Client: The target is a nuclear transport factor 2 family protein from Bacteroidota: MVTETFAKSFADTWAAAWNAHNLDAILSHYSDNFTIETPMAAKLLAGNEGVVHGKEAVREYWQIGLQRIPDLHFEILDVLTGINSLTIYYINTATGRKSAESLFFNDTGKIHRAFVMYS

The starting binder is this nanobody: QVQLQESGGGLVQAGGSLRLSCAVSGILVSLAVMYWYRQAPGKQRELVAIITIDGIIYYADSAKGRFTISRDNTKNTVYLQMDNLKPEDTAVYYCNAKRLLKSYWGQGTQVTVSS

Folding the sequences together gives this model.
Amino acid sequence: MVTETFAKSFADTWAAAWNAHNLDAILSHYSDNFTIETPMAAKLLAGNEGVVHGKEAVREYWQIGLQRIPDLHFEILDVLTGINSLTIYYINTATGRKSAESLFFNDTGKIHRAFVMYS
Amino acid sequence: QVQLQESGGGLVQAGGSLRLSCAVSGILVSLAVMYWYRQAPGKQRELVAIITIDGIIYYADSAKGRFTISRDNTKNTVYLQMDNLKPEDTAVYYCNAKRLLKSYWGQGTQVTVSS
């Protein structure tokens, strides 16, 4: 299902899209109705409890993030594999903050659920 | 042993062009995410361009419209064509490969753009 080789190649490609600050490339990995749970959304979005639903809302949220951290750059530290999921452990070199991001794939190979944890 | 070797740097007048090469051995460029970075003295290293495993290309704003990244899988080499060069493009240029979470760097090649 999710192999170690697939997970590592996916993480490298995923990080490249973020490092390019290209929202279309980033979002291409996600389903239209995906949900992301992240403490950062609670911090950056007034009244948000840390969950963002759907590509349009997530695009807006990520645009705020990229504007706040214009030198955002991710380096992968490790990748862990589940049945239909993987976790990317990475560092944002602009802030020094480490993150674990768990990504769950649907039947079409798109991420439909994501969870972010910060150091 | 993985090696990345940049070449093609040098001194060029403003408005001129250079083509940088990154010859790779030990891994296939077709299976890696390939980056070009640059670093001017006293500044942080900055992204210039990316070519993904699937051949999707991204440029930093400073490079758009002037620089072109490309890949030749038969020569296992990545290129950076730099046109309409400006003095602010003066830097050491590095190629970088990401393959299966490992990061490999070249030694860098100096580009100097005189006015």

How does it sit?

Consultant: All structures and binding effects here come from computer prediction, not laboratory measurement. Numbering is sequential along each chain, without an antibody scheme.

The binder lies across a target helix and a neighbouring strand. In CDR1, V33 rests on target D12, while Y35 touches target A16 and hydrogen-bonds to N19. In CDR2, I50 covers target A16 and A20, and Y58 lies against target A17, A20, N22 and A25. Framework Y37 touches and hydrogen-bonds to target H73.

In CDR3, K98 forms a salt bridge with target E75. Binder L100 and L101 both contact target K8 and make backbone hydrogen bonds to D12, with L101 also reaching target I76, D78 and V79.

Client: The first step is T52→V with I57→T, at CDR2 positions with no stable target contact. How does it alter the interaction?

Consultant: The predicted interaction is enhanced, and this becomes the baseline, the design that further mutations build on. V52 grazes target A16, while T57 makes no lasting contact. Swapping a hydroxyl for a methyl may suit that nonpolar alanine, but neither mutation is tested alone.

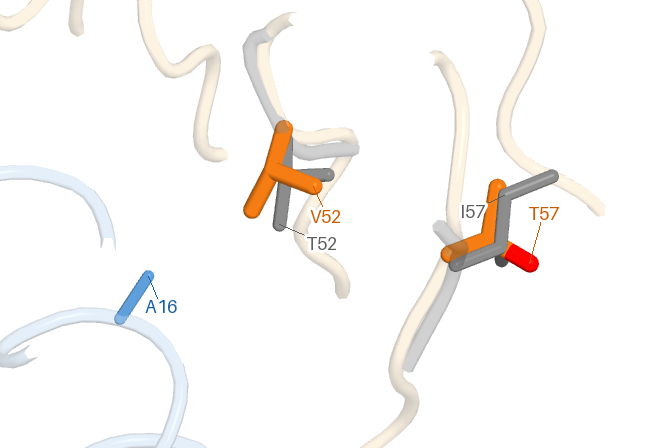
T52→V and I57→T with target A16, showing old side chains in gray, new ones in orange and target residues in blue. Each close-up shows one of several predicted models, with close polar atoms joined by dashes; the description keeps to bonds found in a majority of the models.

Client: In CDR3, R99 brushes target S9 and D12, and L101 sits among target K8, I76, D78 and V79. Tell me what R99→N with L101→F does to affinity.

Consultant: It lowers predicted affinity sharply, so the baseline stays. No reliable binding arrangement emerges. Phenylalanine may be too bulky between helix and strand, or arginine may matter more than its light contacts suggest.

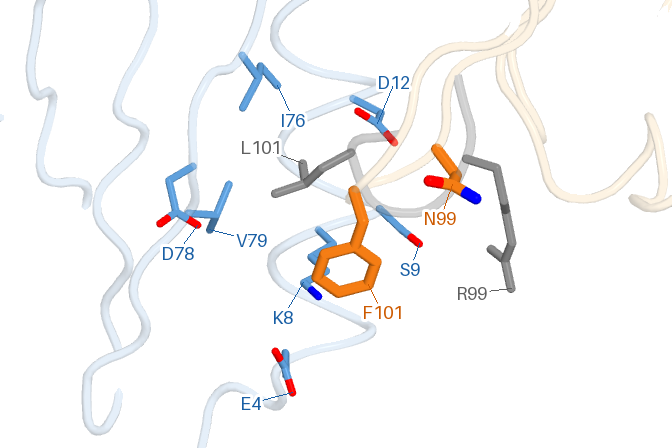
R99→N and L101→F overlaid on the earlier pose, with target K8, S9, D12, I76, D78 and V79.

Client: Y58 now touches target A20, N22 and A25, and L100 touches target T5, K8 and D12. Is the effect of Y58→A with L100→F positive, negative or null?

Consultant: Strongly negative in the prediction, and neither is kept. F100 preserves the leucine's contacts, but A58 reaches only target A20. Losing the tyrosine's broad surface is the likelier cause.

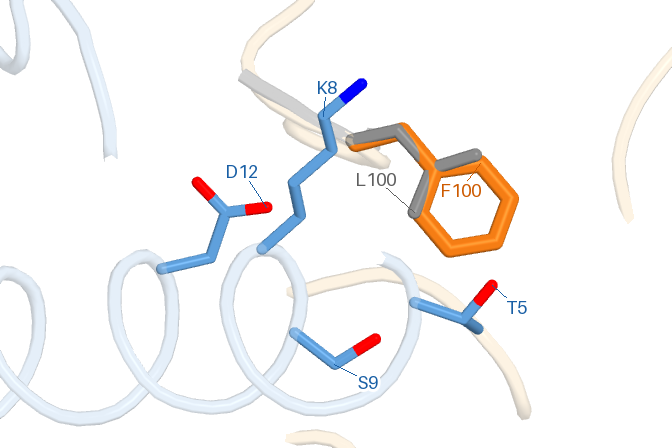
L100→F with target T5, K8, S9 and D12.

Client: L28 in CDR1 has no regular target partner, while L101 meets target K8, D12, I76, D78 and V79. If L28→T and L101→N were made, would binding suffer?

Consultant: No, predicted binding improves, and both join the baseline. T28 stays out of contact. N101 gives up target D78 and V79 but keeps K8, I76 and the backbone bond to D12. It adds hydrogen bonds to target D12 and the K8 backbone. Its amide plausibly satisfies polar groups that leucine's side chain cannot, though T28 may contribute.

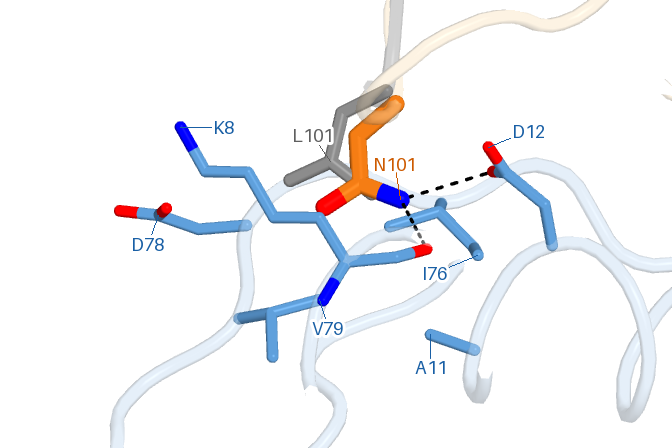
L101→N with target K8, A11, D12, I76, D78 and V79.

Client: V33 rests on target D12, and I50 on target A16, N19 and A20. True or false: V33→S with I50→S would boost affinity.

Consultant: False; predicted affinity drops steeply, and both are discarded. The binder has no dependable placement. Small, polar serines probably cannot replace the branched hydrocarbon that fits against the helix.

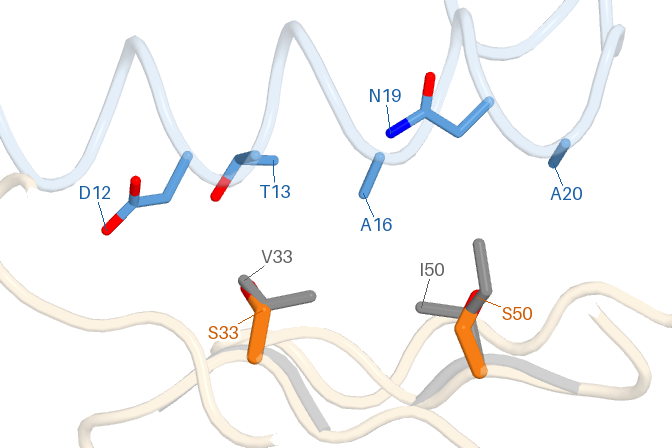
V33→S and I50→S overlaid on the earlier pose, with target D12, T13, A16, N19 and A20.

Client: Y35 touches target A16 and bonds to N19, while L100 lies against target T5 and K8. State how Y35→F with L100→Y alters the interaction.

Consultant: The modelled interaction is greatly diminished, so the baseline stands. There is no trustworthy pose to inspect. Phenylalanine lacks the hydroxyl for bonding to target N19, a plausible cost, although the larger residue at 100 could also interfere.

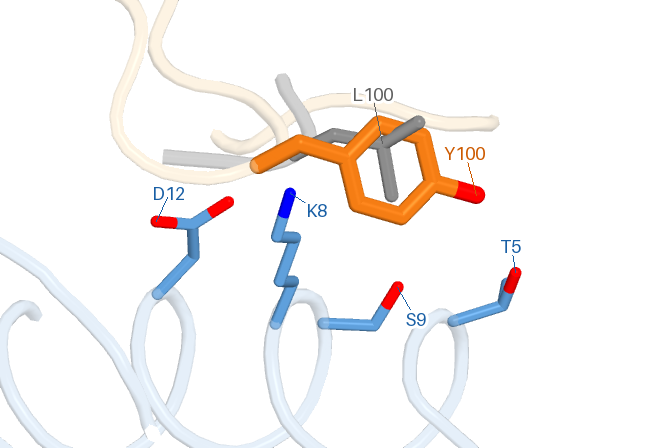
L100→Y overlaid on the earlier pose, with target T5, K8, S9 and D12.

Client: Y58 covers target A20, N22 and A25, and R99 skims target S9 and D12. What does Y58→I with R99→E do to affinity?

Consultant: It lowers computed affinity greatly, and neither carries forward. The binder's position is uncertain. Glutamate near target D12 may be repelled, and isoleucine offers less surface than tyrosine, but their shares cannot be separated.

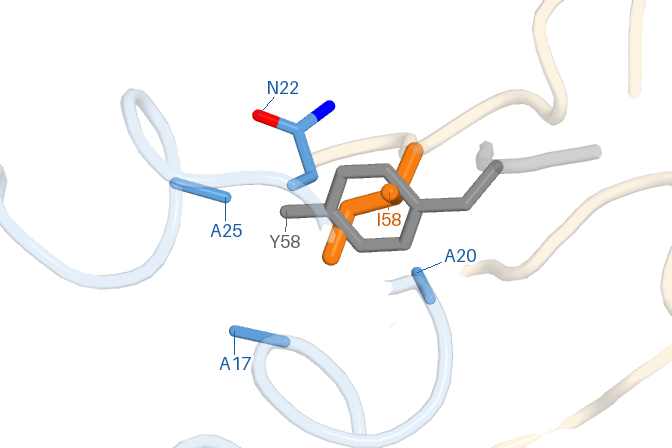
Y58→I with target A17, A20, N22 and A25.

Client: Y35→M with K98→D changes the partners of target N19 and E75, respectively. Is the effect positive, negative or null?

Consultant: Negative, by a wide predicted margin, so the baseline holds. No convincing complex forms in the model. Methionine lacks tyrosine's hydroxyl, and aspartate would face target E75 with a like charge, so both polar links are probably lost.

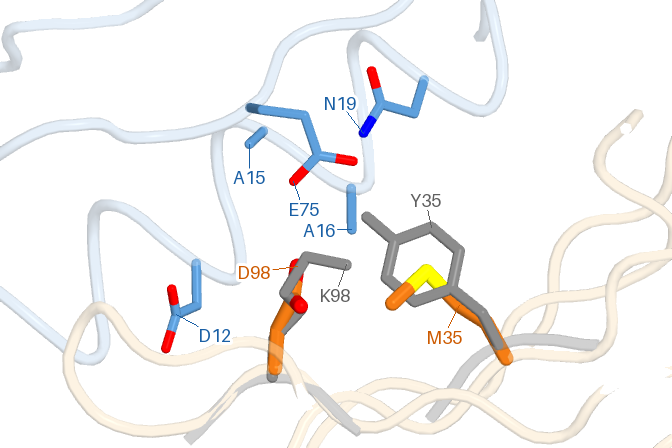
Y35→M and K98→D overlaid on the earlier pose, with target D12, A16, N19 and E75.

Client: Y35 meets target A16 and N19, while I53 in CDR2 grazes target S9 and T13. Would binding suffer with Y35→H and I53→L?

Consultant: Yes, predicted binding suffers badly, and both are dropped. L53 keeps the same faint contacts, but H35 has no stable partner. Binder Y37 also loses its bond to target H73, I50 leaves target A20, and Y58 leaves target N22. Histidine may be too short to reach target N19, loosening the surrounding interface.

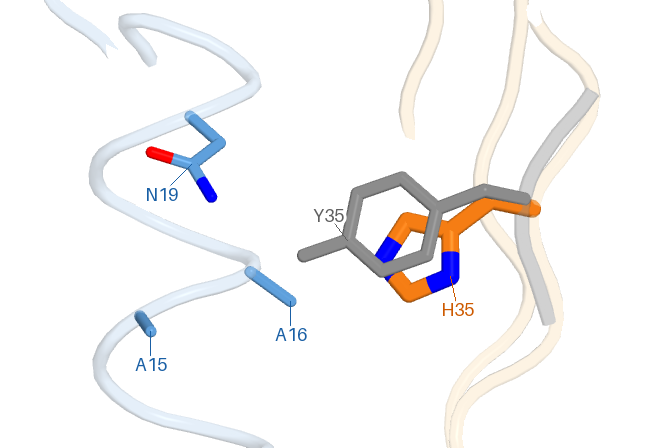
Y35→H with target A15, A16 and N19.

Client: I50 covers target A16, N19 and A20, and R99 lightly meets target S9 and D12. True or false: I50→K with R99→K would boost affinity.

Consultant: False; expected affinity falls a long way, and the baseline is unchanged. No clear pose results. Position 99 keeps its charge, so suspicion falls more on burying a charged lysine against the target's alanines.

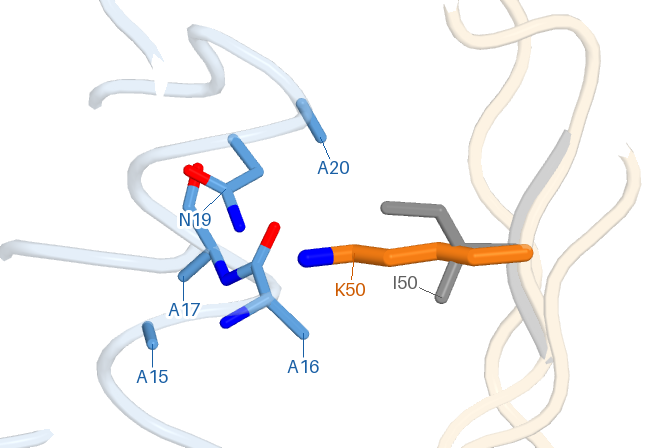
I50→K overlaid on the earlier pose, with target A16, N19 and A20.

Client: L31 in CDR1 has no persistent contact, and I53 only brushes target S9 and T13. How does L31→T with I53→P alter the interaction?

Consultant: The predicted interaction is enhanced, making this the baseline. T31 remains out of contact, and P53 just reaches target T13. Elsewhere, N101 gains target V79 while Y35 loses target A16. These contacts do not clearly explain the gain; proline might stiffen CDR2, and threonine might suit an exposed site.

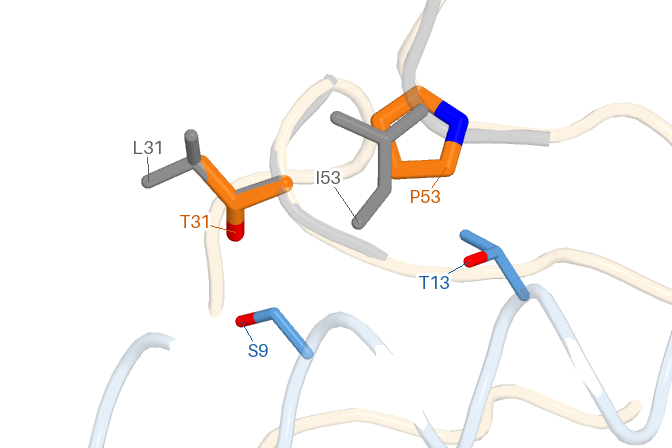
I53→P and L31→T with target S9 and T13.

Client: Y35 bonds to target N19, and Y58 spans target A20, N22 and A25. Tell me what Y35→G with Y58→K does to affinity.

Consultant: It lowers modelled affinity severely, so both tyrosines stay. The binder cannot be placed reliably. Glycine removes the bonding side chain altogether, and flexible, charged lysine is probably a poor substitute for a flat ring.

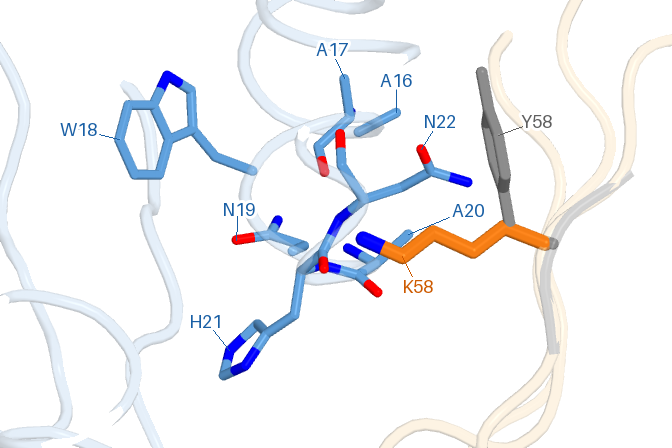
Y58→K overlaid on the earlier pose, with target A17, A20 and N22.

Client: P53 grazes target T13, and Y58 lies on target A20, N22 and A25. Is the effect of P53→F with Y58→I positive, negative or null?

Consultant: Negative in the prediction, so the baseline remains. F53 contacts target F6, S9, F10 and T13, with a backbone hydrogen bond to T13. I58 keeps the tyrosine's partners and adds target A17. However, the binder shifts: T31, V33 and V52 gain helix contacts, while Y35 loses its bond to target N19 and Y37 leaves target H73. The added packing apparently cannot repay those losses.

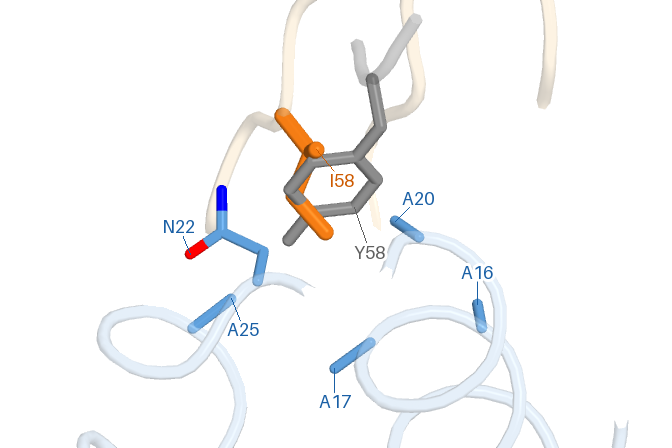
Y58→I with target A16, A17, A20, N22 and A25.

Client: Y35 bonds to target N19, while N101 bonds to target K8 and D12 and touches I76 and V79. If Y35→W and N101→S were made, would binding suffer?

Consultant: Yes, it is predicted to suffer heavily, and neither is retained. The pose is unresolved. Tryptophan may crowd the helix, and serine may be too short to reproduce asparagine's hydrogen bonds.

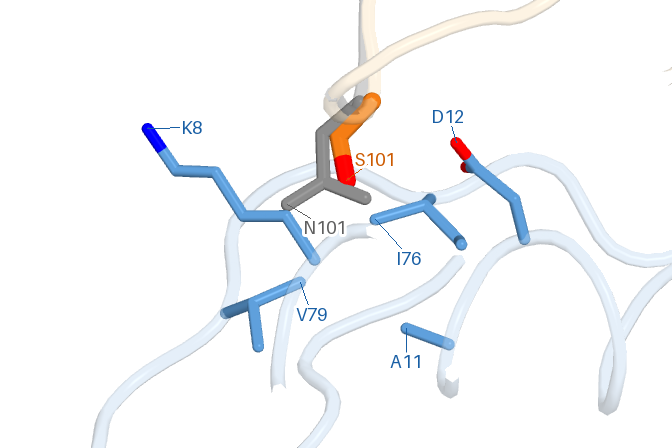
N101→S with target K8, A11, D12, I76 and V79.

Client: I50 sits on target A16 and A20, and K98 pairs with target E75. True or false: I50→H with K98→R would boost affinity.

Consultant: False; computed affinity goes far down, and the baseline holds. H50 touches target A16, N19 and A20. R98 contacts target I76 and moves its salt bridge to D12, leaving target E75 to binder R45. Despite some new packing elsewhere, Y58 loses target A25, and N101 loses its added hydrogen bonds to target K8 and D12. Arginine may compete with N101 for that aspartate, though histidine could share the blame.

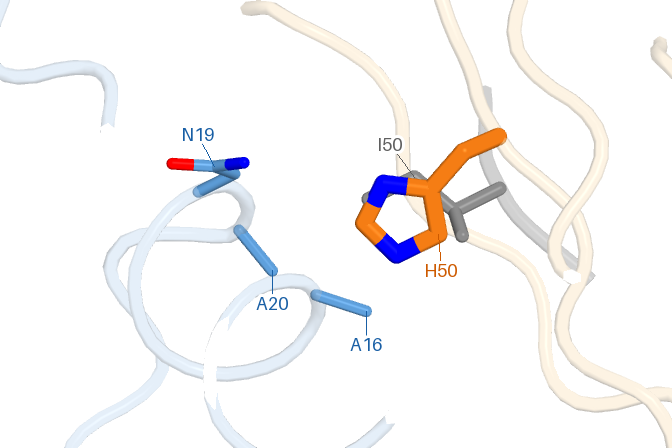
I50→H with target A16, N19 and A20.

Client: Y35 holds target N19, and Y58 covers target A20, N22 and A25. State how Y35→L with Y58→W alters the interaction.

Consultant: The predicted interaction is much diminished, and both are set aside. No credible placement appears. Leucine cannot supply tyrosine's hydrogen bond, and tryptophan may fit poorly at 58.

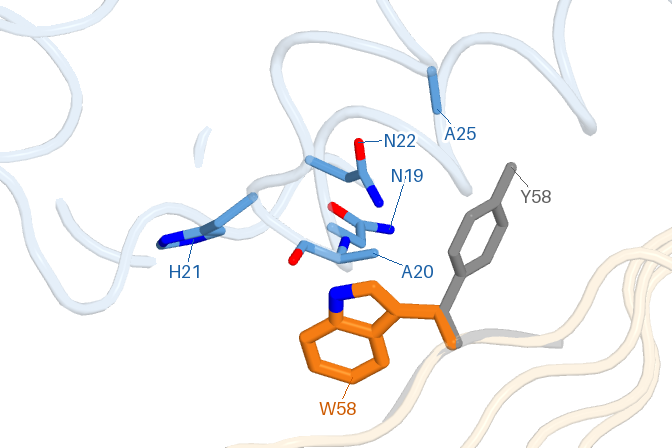
Y58→W overlaid on the earlier pose, with target A20, N22 and A25.

Client: Which design comes out best overall?

Consultant: The baseline carrying L28→T, L31→T, T52→V, I53→P, I57→T and L101→N. It is predicted to bind far better than the start, with a confidently modelled interface.

Its sequence is: QVQLQESGGGLVQAGGSLRLSCAVSGITVSTAVMYWYRQAPGKQRELVAIIVPDGITYYADSAKGRFTISRDNTKNTVYLQMDNLKPEDTAVYYCNAKRLNKSYWGQGTQVTVSS

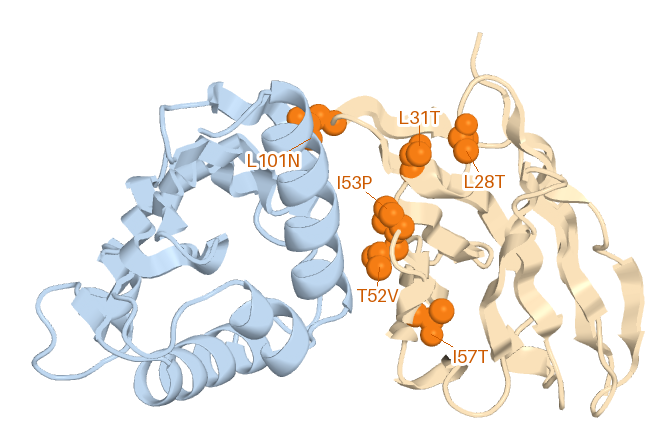
The whole final complex, with the target pale blue, the binder pale orange and side chains that differ from the start as orange spheres.

Client: What does this target want from a binder?

Consultant: The predictions favor nonpolar packing along the helix, secured by well-placed polar groups. For packing, they favor branched V33 against target D12 and T13, I50 over target A16 and A20, the Y58 ring across target A20, N22 and A25, and L100 against target K8.

The preferred polar links are Y35 to target N19, Y37 to target H73, and positively charged K98 to target E75. At binder 101, a compact amide suits target D12 and the K8 backbone, alongside backbone bonds from 100 and 101 to that aspartate.

Mutations come in pairs, so individual preferences remain inferences. Still, every step replacing Y35, I50, Y58, K98, R99 or L100 weakens predicted binding, even with similar side chains. The predictions argue against polar residues over the alanine patch, acids facing target D12 or E75, and extra packing gained at the expense of the hydrogen bonds to target N19 and H73.